A glutamate on a loop of the target, the phage head closure protein of Anaerotignum, lies where CDR1 and CDR2 of the starting nanobody meet. Every structure and binding outcome described here comes from computation, and none has been measured.

Target sequence: MYNDVVTLLAEKTVRDEVGTKQTFYEEREVFAEELPINQSEFFKCRETGLRPALCLRIPYGEYEQEEVLRFGGRLYSVYRFRNGFHHTELYCEARSGLYEHKG

Starting nanobody: EVQLLESGGGEVQPGGSLRLSCAASGFTFGRYRMSWYRQAPGKQREWVSEIGILGRTDYAESVKGRFTISRDNAKNTLYLQMSSLRAEDTAVYYCAKAGYILTPGNGQHWGQGTLVTVKP

The predicted pose of the binder on its target:
């Protein structure tokens, strides 16, 4: 049962004559259900340094491989997805605390 | 800190192939989009290709069908397979780590480059 809403942030890119990227995001709301994150996901991600923080299920056909979403007022990056029979599962890492450095 | 080290450049005949590599360290590699840029002598640096965190690829029109970007997140390595090389592909090729657009202060980083020369 989809009891929640997630905002998918679709990247739109305009490149100048030398390929310099200007990026903005278009938002689209879709129905979602938060799922538990199992221990195997945490173990899979340890070698890569990714940190699972959110797993969402959305209706099939809604996902256009957006890399960024907003859920519960927070931004997440989708680092993996899985298509099921009637839905897509999105596996996400929280963007808060991802500042590697300034400059 | 963030380090990007390109390799695999060299001299090649027109129509030939090269594979460039970029060894990455100092950041969580799988979290970021990665790109290749190039700069010919006396020219502005131009974007060549990009690969997203989910594996989506994009290419400048001038290299589509000839170049293939890929990444191996387990080895923290970005690749550019170049084929059907032409004289206009002669340039220093740079690996770049993208920044987060929605996160101020998280900017782009560059390697020092590797030279590709396509002989006449």
């Amino acid at each position: 049962m989809y009891n929640d809403v997630v905002t998918l942030l679709a990247e739109k890119t305009v490149r100048d004559e030398v390929g310099t990227k200007q990026t903005f995001y278009e938002e689209r709301e879709v129905f979602a259900e938060e799922l538990p994150i199992n221990q195997s996901e945490f173990f899979k991600c340890r070698e890569t340094g990714l940190r699972p923080a959110l797993c969402l299920r959305i209706p099939y056909g809604e996902y256009e491989q957006e890399e960024v979403l907003r859920f519960g007022g927070r931004l997440y990056s989708v680092y993996r997805f899985r298509n099921g029979f009637h839905h897509t599962e999105l596996y996400c890492e929280a963007r808060s605390g991802l500042y590697e450095h300034k400059g | 800190e963030v380090q990007l080290l390109e390799s695999g450049g060299g001299e090649v005949q027109p129509g030939g192939s090269l594979r460039l590599s970029c060894a990455a360290s100092g950041f969580t590699f799988g979290r970021y989009r990665m790109s290749w840029y190039r700069q010919a002598p006396g020219k502005q640096r131009e974007w060549v290709s990009e690969i997203g965190i989910l594996g989506r690829t994009d290419y400048a029109e001038s290299v589509k069908g000839r170049f293939t970007i890929s990444r191996d997140n387990a080895k923290n390595t970005l690749y550019l397979q170049m084929s059907s090389l032409r004289a206009e592909d002669t340039a220093v090729y740079y690996c770049a780590k993208a920044g987060y657009i929605l996160t101020p202060g998280n900017g782009q980083h560059w390697g020092q480059g590797t030279l590709v020369t396509v002989k006449p």

Numbering runs sequentially along each chain, without an antibody scheme. All edits are in the binder, and each candidate is compared with the reference, the best design so far.

## Neighbours in CDR1

What do Y32->N and R33->K do to the starting design?

The candidate underperforms badly in silico. In the reference, Y32 hydrogen-bonds to target E100, and R33 forms salt bridges with target E11 and E67. Shorter side chains may miss these partners, but the candidate has no reliable pose in which to check.

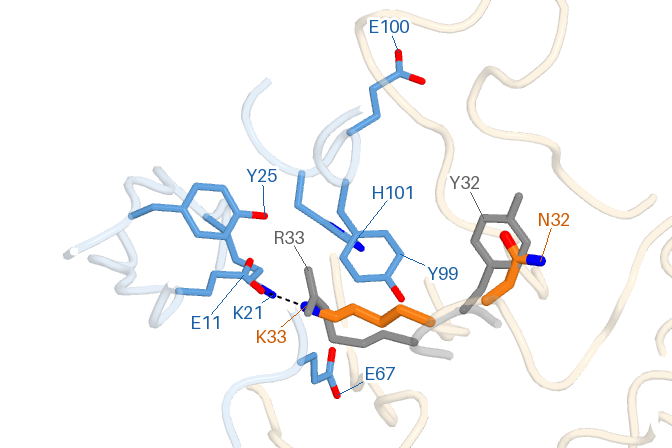
R33->K and Y32->N, with old side chains gray, new ones orange, and target residues including E11, E67 and E100 blue. The close-ups each come from a single predicted structure, whose polar contacts are dashed; a bond that most other predictions lack is treated as absent in the text.

## Positions 54, 100 and 104

How does L54->F in CDR2 fare with Y100->D and P104->G in CDR3?

Affinity is expected to fall sharply. L54 normally nestles against target E67 and the V78 to F81 strand, Y100 rests on target R95 and L98, and P104 has no stable partner. The edited binder cannot be placed with confidence, leaving the cause open.

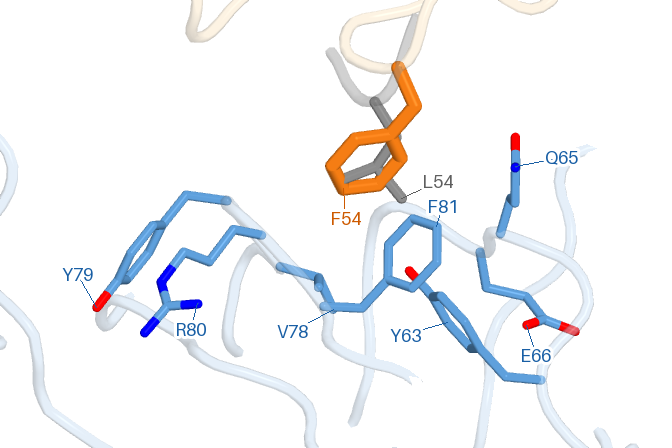
L54->F beside target Y63, Q65 and V78 to F81.

## Larger side chains

Are I53->Y in CDR2 and G105->V in CDR3 expected to enhance affinity?

No, they are expected to reduce it greatly, and no dependable pose emerges. I53 lies against target E67 and hydrogen-bonds to it through the backbone, while G105 makes no lasting contact. Tyrosine might crowd the glutamate, or valine might restrict CDR3.

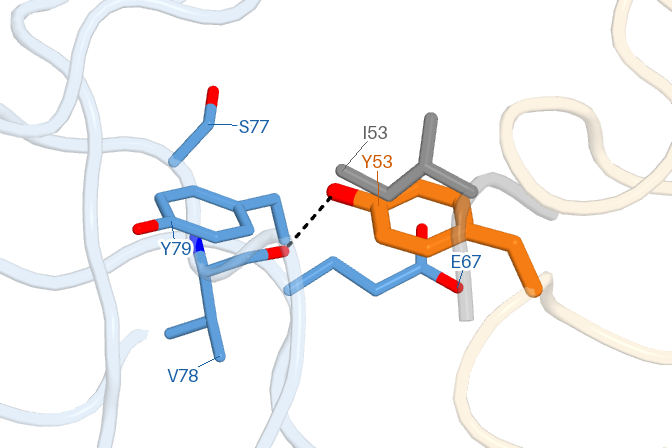
I53->Y near target E67, S77, V78 and Y79.

## Serine and tyrosine

What follows from R33->S in CDR1 and N106->Y in CDR3?

This pair falls far behind in silico, with its placement uncertain. Serine cannot reproduce the salt bridges from R33 to target E11 and E67. N106 has no regular partner, though a large ring there could still disturb its loop.

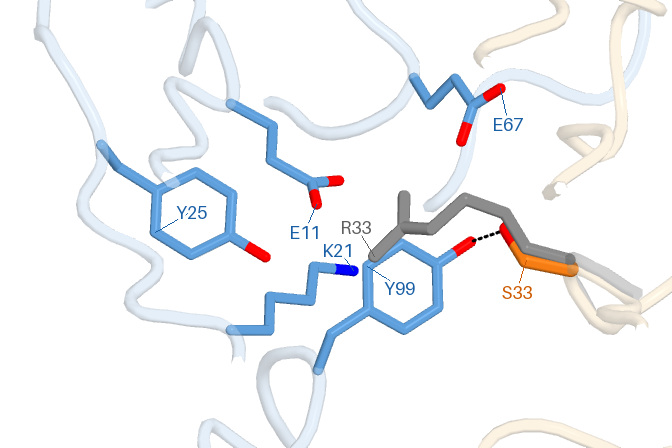
R33->S with target E11, K21 and E67.

## A pair of histidines

How do R33->H in CDR1 and I101->H in CDR3 compare with the reference?

They outperform it in silico, and both are carried forward. H33 trades the arginine's salt bridges for packing and a hydrogen bond with target E67. Being mostly neutral, it may also ease repulsion from target K21. Binder position 101 leaves target Y25 and forms a backbone hydrogen bond with target Y99.

The whole pose shifts: binder T28 meets target L50, binder G99 pairs backbones with target H101, and binder L102 leaves target Y25 and L75. Neither edit can take sole credit.

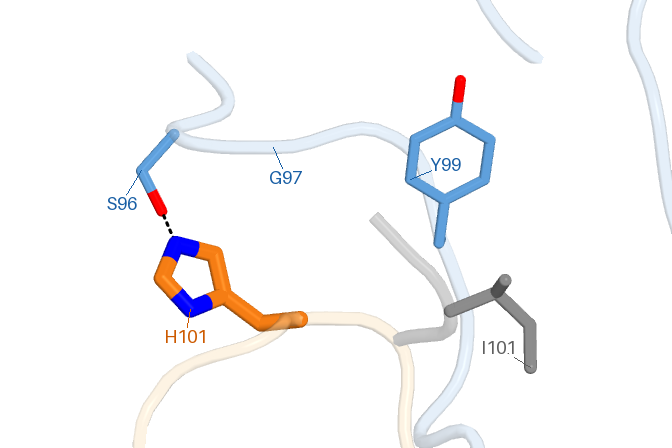
I101->H near target S96, G97 and Y99, with the old binder laid onto the new pose.

## Positions 33, 54 and 101

What happens with H33->R, L54->N and H101->I, one in each CDR?

Predicted affinity drops steeply, and no trustworthy pose remains. The reversions remove the histidines that engage target E67 and Y99, leaving the starting design plus L54->N. Since the start does have a defined pose, a polar asparagine probably substitutes poorly for leucine against target V78 to F81.

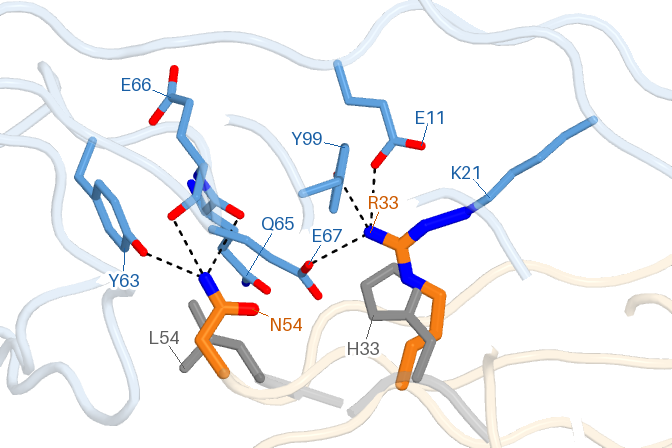
L54->N and H33->R with target E11, K21, Y63 and E67.

## The edge of the interface

What is the effect of R56->S in CDR2 with A98->K and G107->K in CDR3?

The candidate performs far worse in silico. R56 only grazes target E64 and Q65, as A98 does target E100 and G107 target H101. Such light contacts do not explain the loss, and the new pose is unresolved. Long, charged lysines may be hard to accommodate.

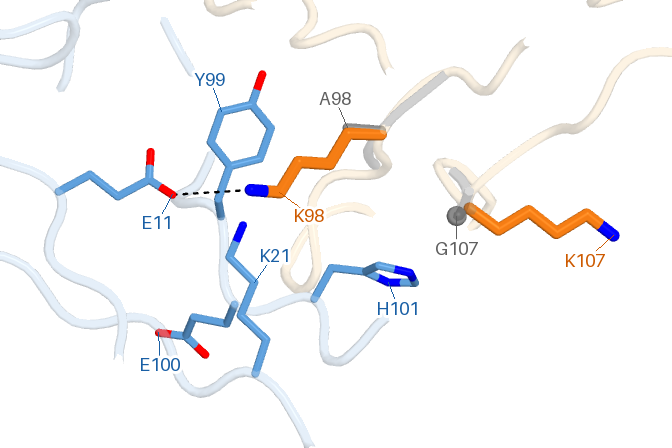
A98->K and G107->K near target Y99, E100 and H101.

## A run within CDR3

Do H101->P, L102->F and T103->D outperform the reference?

Yes, they are expected to enhance affinity, and this candidate becomes the reference. Where L102 merely brushes target Y99, F102 settles against target Y25, V68, L75 and R95. P101 lightly touches target Y25 and R95, and position 103 still has no steady partner. The backbone bonds to target Y99 and H101 disappear, while binder Y100 gains a hydrogen bond to target R95.

Covering a largely hydrophobic patch with an aromatic ring plausibly helps, although proline may contribute by shaping the loop.

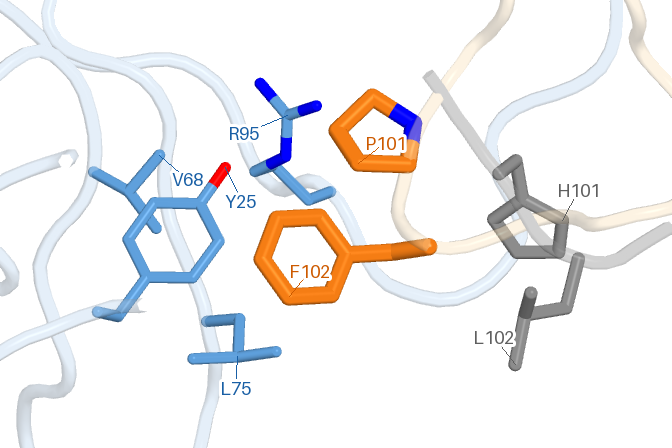
L102->F and H101->P with target Y25, V68, L75 and R95, the old binder laid onto the new pose.

## Alanine and aspartate

Where do G30->A in CDR1 and Y100->D in CDR3 leave the design?

It moves ahead in silico, and both edits are kept. The methyl of A30 turns a glancing contact with target L50 into packing. D100 replaces tyrosine's hydrogen bond and packing at target R95 with a salt bridge. Binder P101 now rests on target Y25, and F102 reaches target L9.

Y100->D also appears in an earlier, underperforming candidate, so a group's outcome is no verdict on each member.

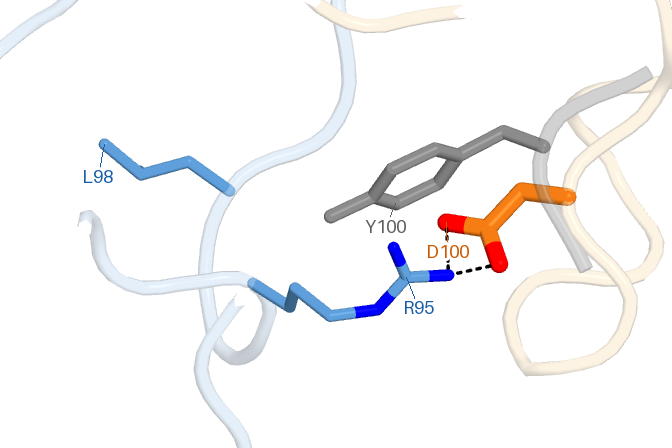
Y100->D beside target R95 and L98.

## Two phenylalanines

How does the binder respond to F27->P in CDR1 and F102->Y in CDR3?

It underperforms by a wide margin in silico. Position 27 loses a faint contact with target E100. Y102 keeps target L9, Y25 and L75 but loses V68, while binder D103 picks up target G97. The added hydroxyl may suit the hydrophobic patch poorly, or proline may distort CDR1.

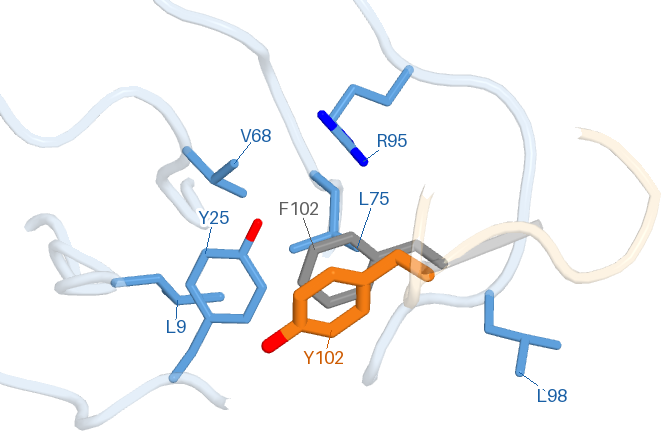
F102->Y among target L9, Y25, V68 and L75.

## Positions 32, 50 and 102

What comes of Y32->R in CDR1, E50->D in CDR2 and F102->M in CDR3?

A large reduction in affinity is expected. Y32 only skims target E100, whereas R32 brings positive charge close to target R95. D50 preserves the salt bridges to target R15 and K21. M102 touches target Y25, V68 and R95 but gives up L9 and L75, and binder P101 slides from target Y25 to T23. Repulsion and thinner packing could both matter.

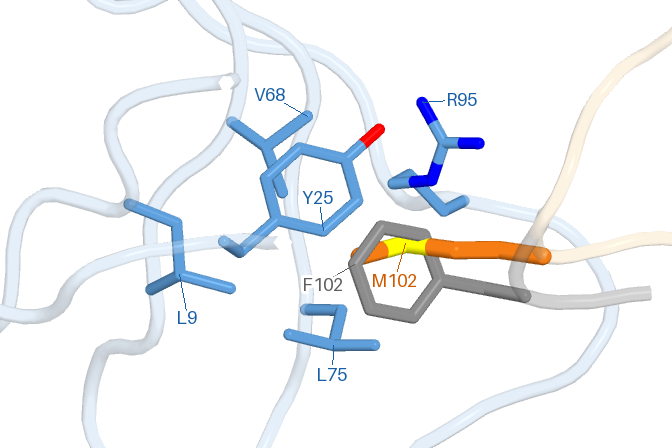
F102->M with target L9, Y25, V68, L75 and R95.

## Positions 28, 100 and 102

Does T28->D in CDR1, with D100->A and F102->M in CDR3, raise or lower predicted affinity?

It lowers it greatly. D28 loses threonine's packing on target G49 and its backbone hydrogen bond to target E100. A100 cannot form a salt bridge with target R95, and M102 leaves the hydrophobic patch, just grazing target L98. Binder P101 moves from target Y25 to Y99. Several anchors seem to loosen together.

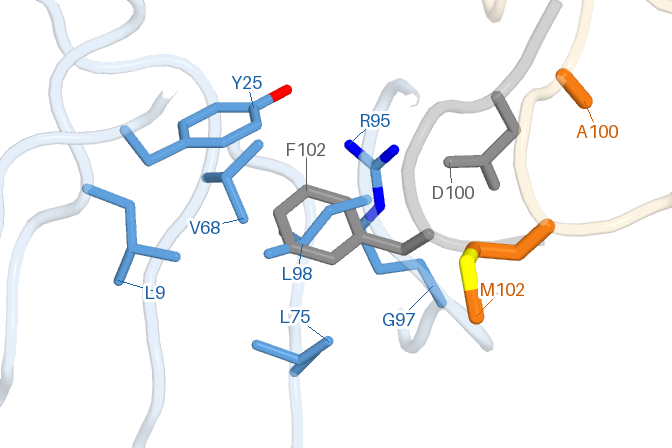
F102->M and D100->A near target Y25, L75, R95 and L98.

## Charge in CDR1

How do T28->D and R31->L perform together?

They underperform in silico, though less severely than the previous candidate. D28 exchanges the contacts with target G49 and E100 for a salt bridge to target R51, but sits near the like-charged target E93. L31 packs against target L50 and E93 and avoids arginine's proximity to target R51, yet forfeits salt bridges to target E93 and E100. The lost charge pairing apparently outweighs the gains.

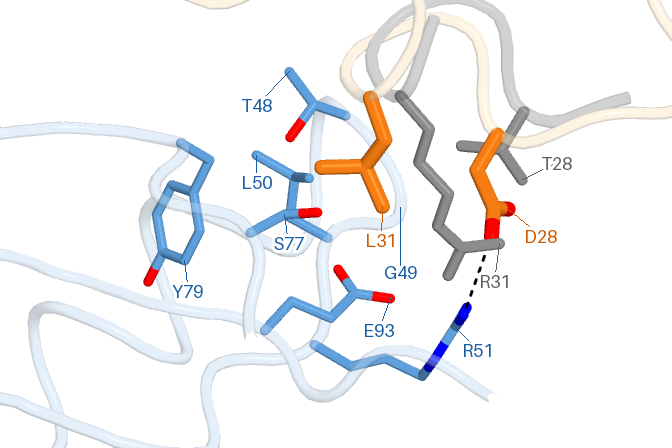
R31->L and T28->D with target G49, L50, R51 and E93.

## Neutral polar replacements

What is predicted for R31->N in CDR1 with D100->T and F102->Y in CDR3?

Much weaker binding is predicted, with no reliable pose. Neutral side chains cannot keep the salt bridges from R31 to target E93 and E100, or from D100 to target R95. Tyrosine also adds polarity to the ring covering the hydrophobic patch. Any of these could contribute.

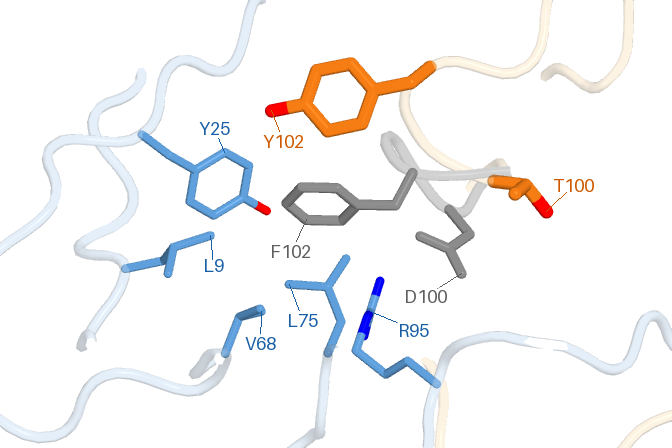
F102->Y and D100->T near target Y25, V68 and R95, with the variant laid onto the earlier design's pose.

## Arginine and leucine

Where do H33->R in CDR1 and P101->L in CDR3 rank?

They land far below the reference in silico. R33 regains salt bridges to target E11 and E67 in place of histidine's hydrogen bond and packing. L101 contacts target T23 instead of Y25, and binder L54 adds target Q65. The contacts alone do not explain the drop, though losing proline's rigidity might.

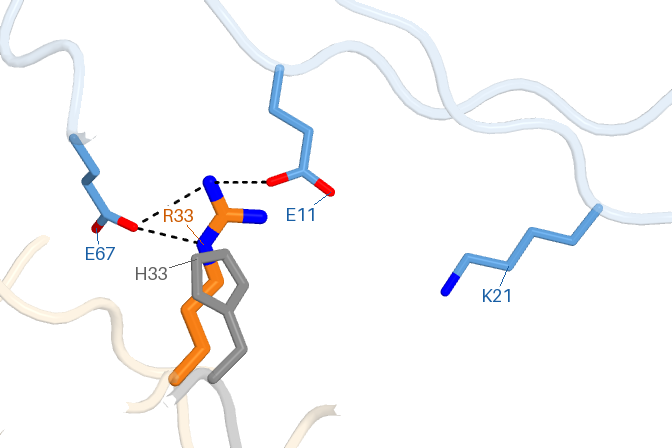
H33->R with target E11, K21 and E67.

## Two acidic positions

What do E50->Q in CDR2 and D103->Y in CDR3 bring?

They are expected to reduce affinity markedly. Q50 loses the salt bridges to target R15 and K21, while Y103, at a previously unengaged position, only brushes target R95 and S96. Framework W47 loses its backbone bond to target V18 and its packing on target G19, and F102 parts from target L9. This suggests that binder E50 helps secure the surrounding interface despite lying near target E11.

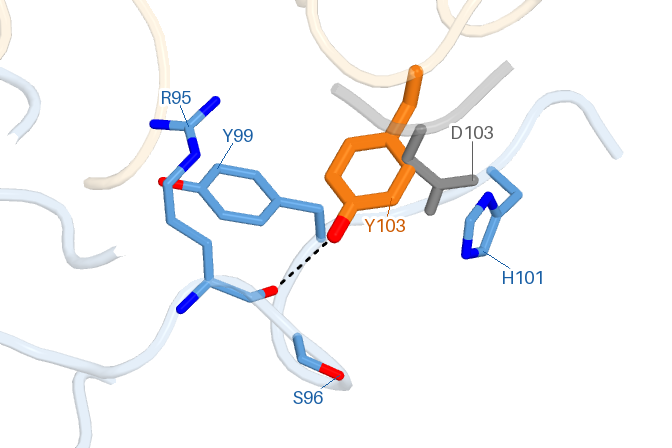
D103->Y beside target R95, S96, Y99 and H101.

## Arginine and phenylalanine

Is H33->R in CDR1 with L54->F in CDR2 a favorable combination?

No, it underperforms heavily in silico. R33 packs and forms salt bridges with target E11 and E67, but approaches the positive target K21. F54 retains leucine's partners and adds target Q65. Meanwhile binder T28 and A30 lose their packing on target G49 and L50, as R31 moves from near target R51 onto L50. The larger side chains may displace CDR1.

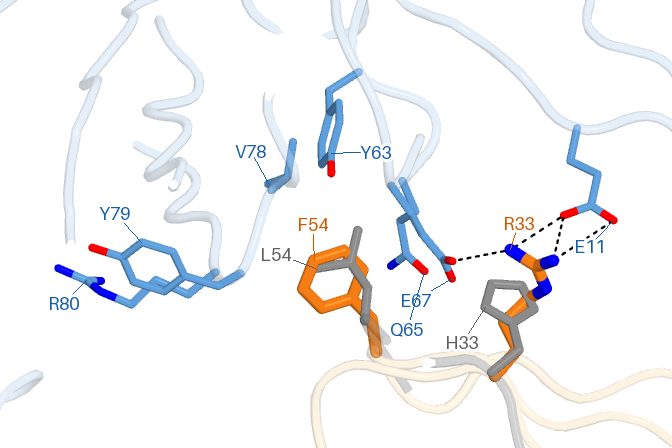
L54->F and H33->R with target E11, Q65, E67 and V78 to R80.

## Hydroxyl side chains

How does H33->Y in CDR1 fare with I53->T and D58->S in CDR2?

Computed affinity falls a long way. Y33 packs and hydrogen-bonds with target E11 as well as E67. T53 hydrogen-bonds to target E67 but lacks isoleucine's packing, and S58 drops a marginal contact with target R15. Binder R56 gains a hydrogen bond to the backbone of target Q65. The new bonds may not repay the cost of stripping water from polar groups.

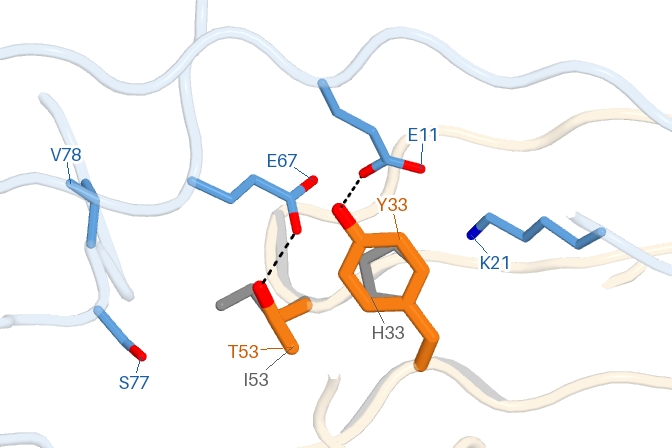
H33->Y and I53->T near target E11, K21, E67 and S77.

## What the target wants

The best design overall carries G30->A, R33->H, Y100->D, I101->P, L102->F and T103->D, and far outperforms the start in silico, with a confidently modelled interface.

Its sequence: EVQLLESGGGEVQPGGSLRLSCAASGFTFARYHMSWYRQAPGKQREWVSEIGILGRTDYAESVKGRFTISRDNAKNTLYLQMSSLRAEDTAVYYCAKAGDPFDPGNGQHWGQGTLVTVKP

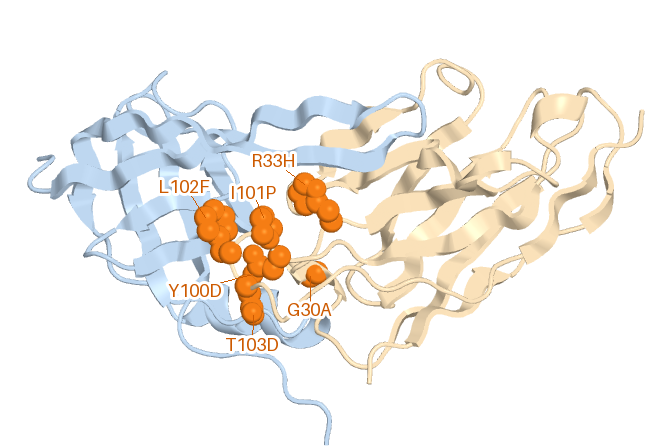
The whole final complex, with the target pale blue, the binder pale orange and side chains that differ from the start as orange spheres.

The predictions favor hydrophobic anchors at binder positions 102 and 54: phenylalanine on target L9, Y25, V68 and L75, and leucine along target V78 to F81. Around them they favor matched charges, with binder R31 facing target E93 and E100, binder E50 facing target R15 and K21, and binder D100 facing target R95. Target E67 is best served by histidine at 33 beside isoleucine at 53. Binder T28, A30, W47 and P101 complete the packing.

Candidates fare worse in silico when they neutralize those charges, replace F102 or L54, swap H33 for arginine or tyrosine, or put lysines at the small positions flanking CDR3. Because the edits come in groups, these preferences are inferences, and an extra salt bridge or hydrogen bond is no guarantee of higher predicted affinity.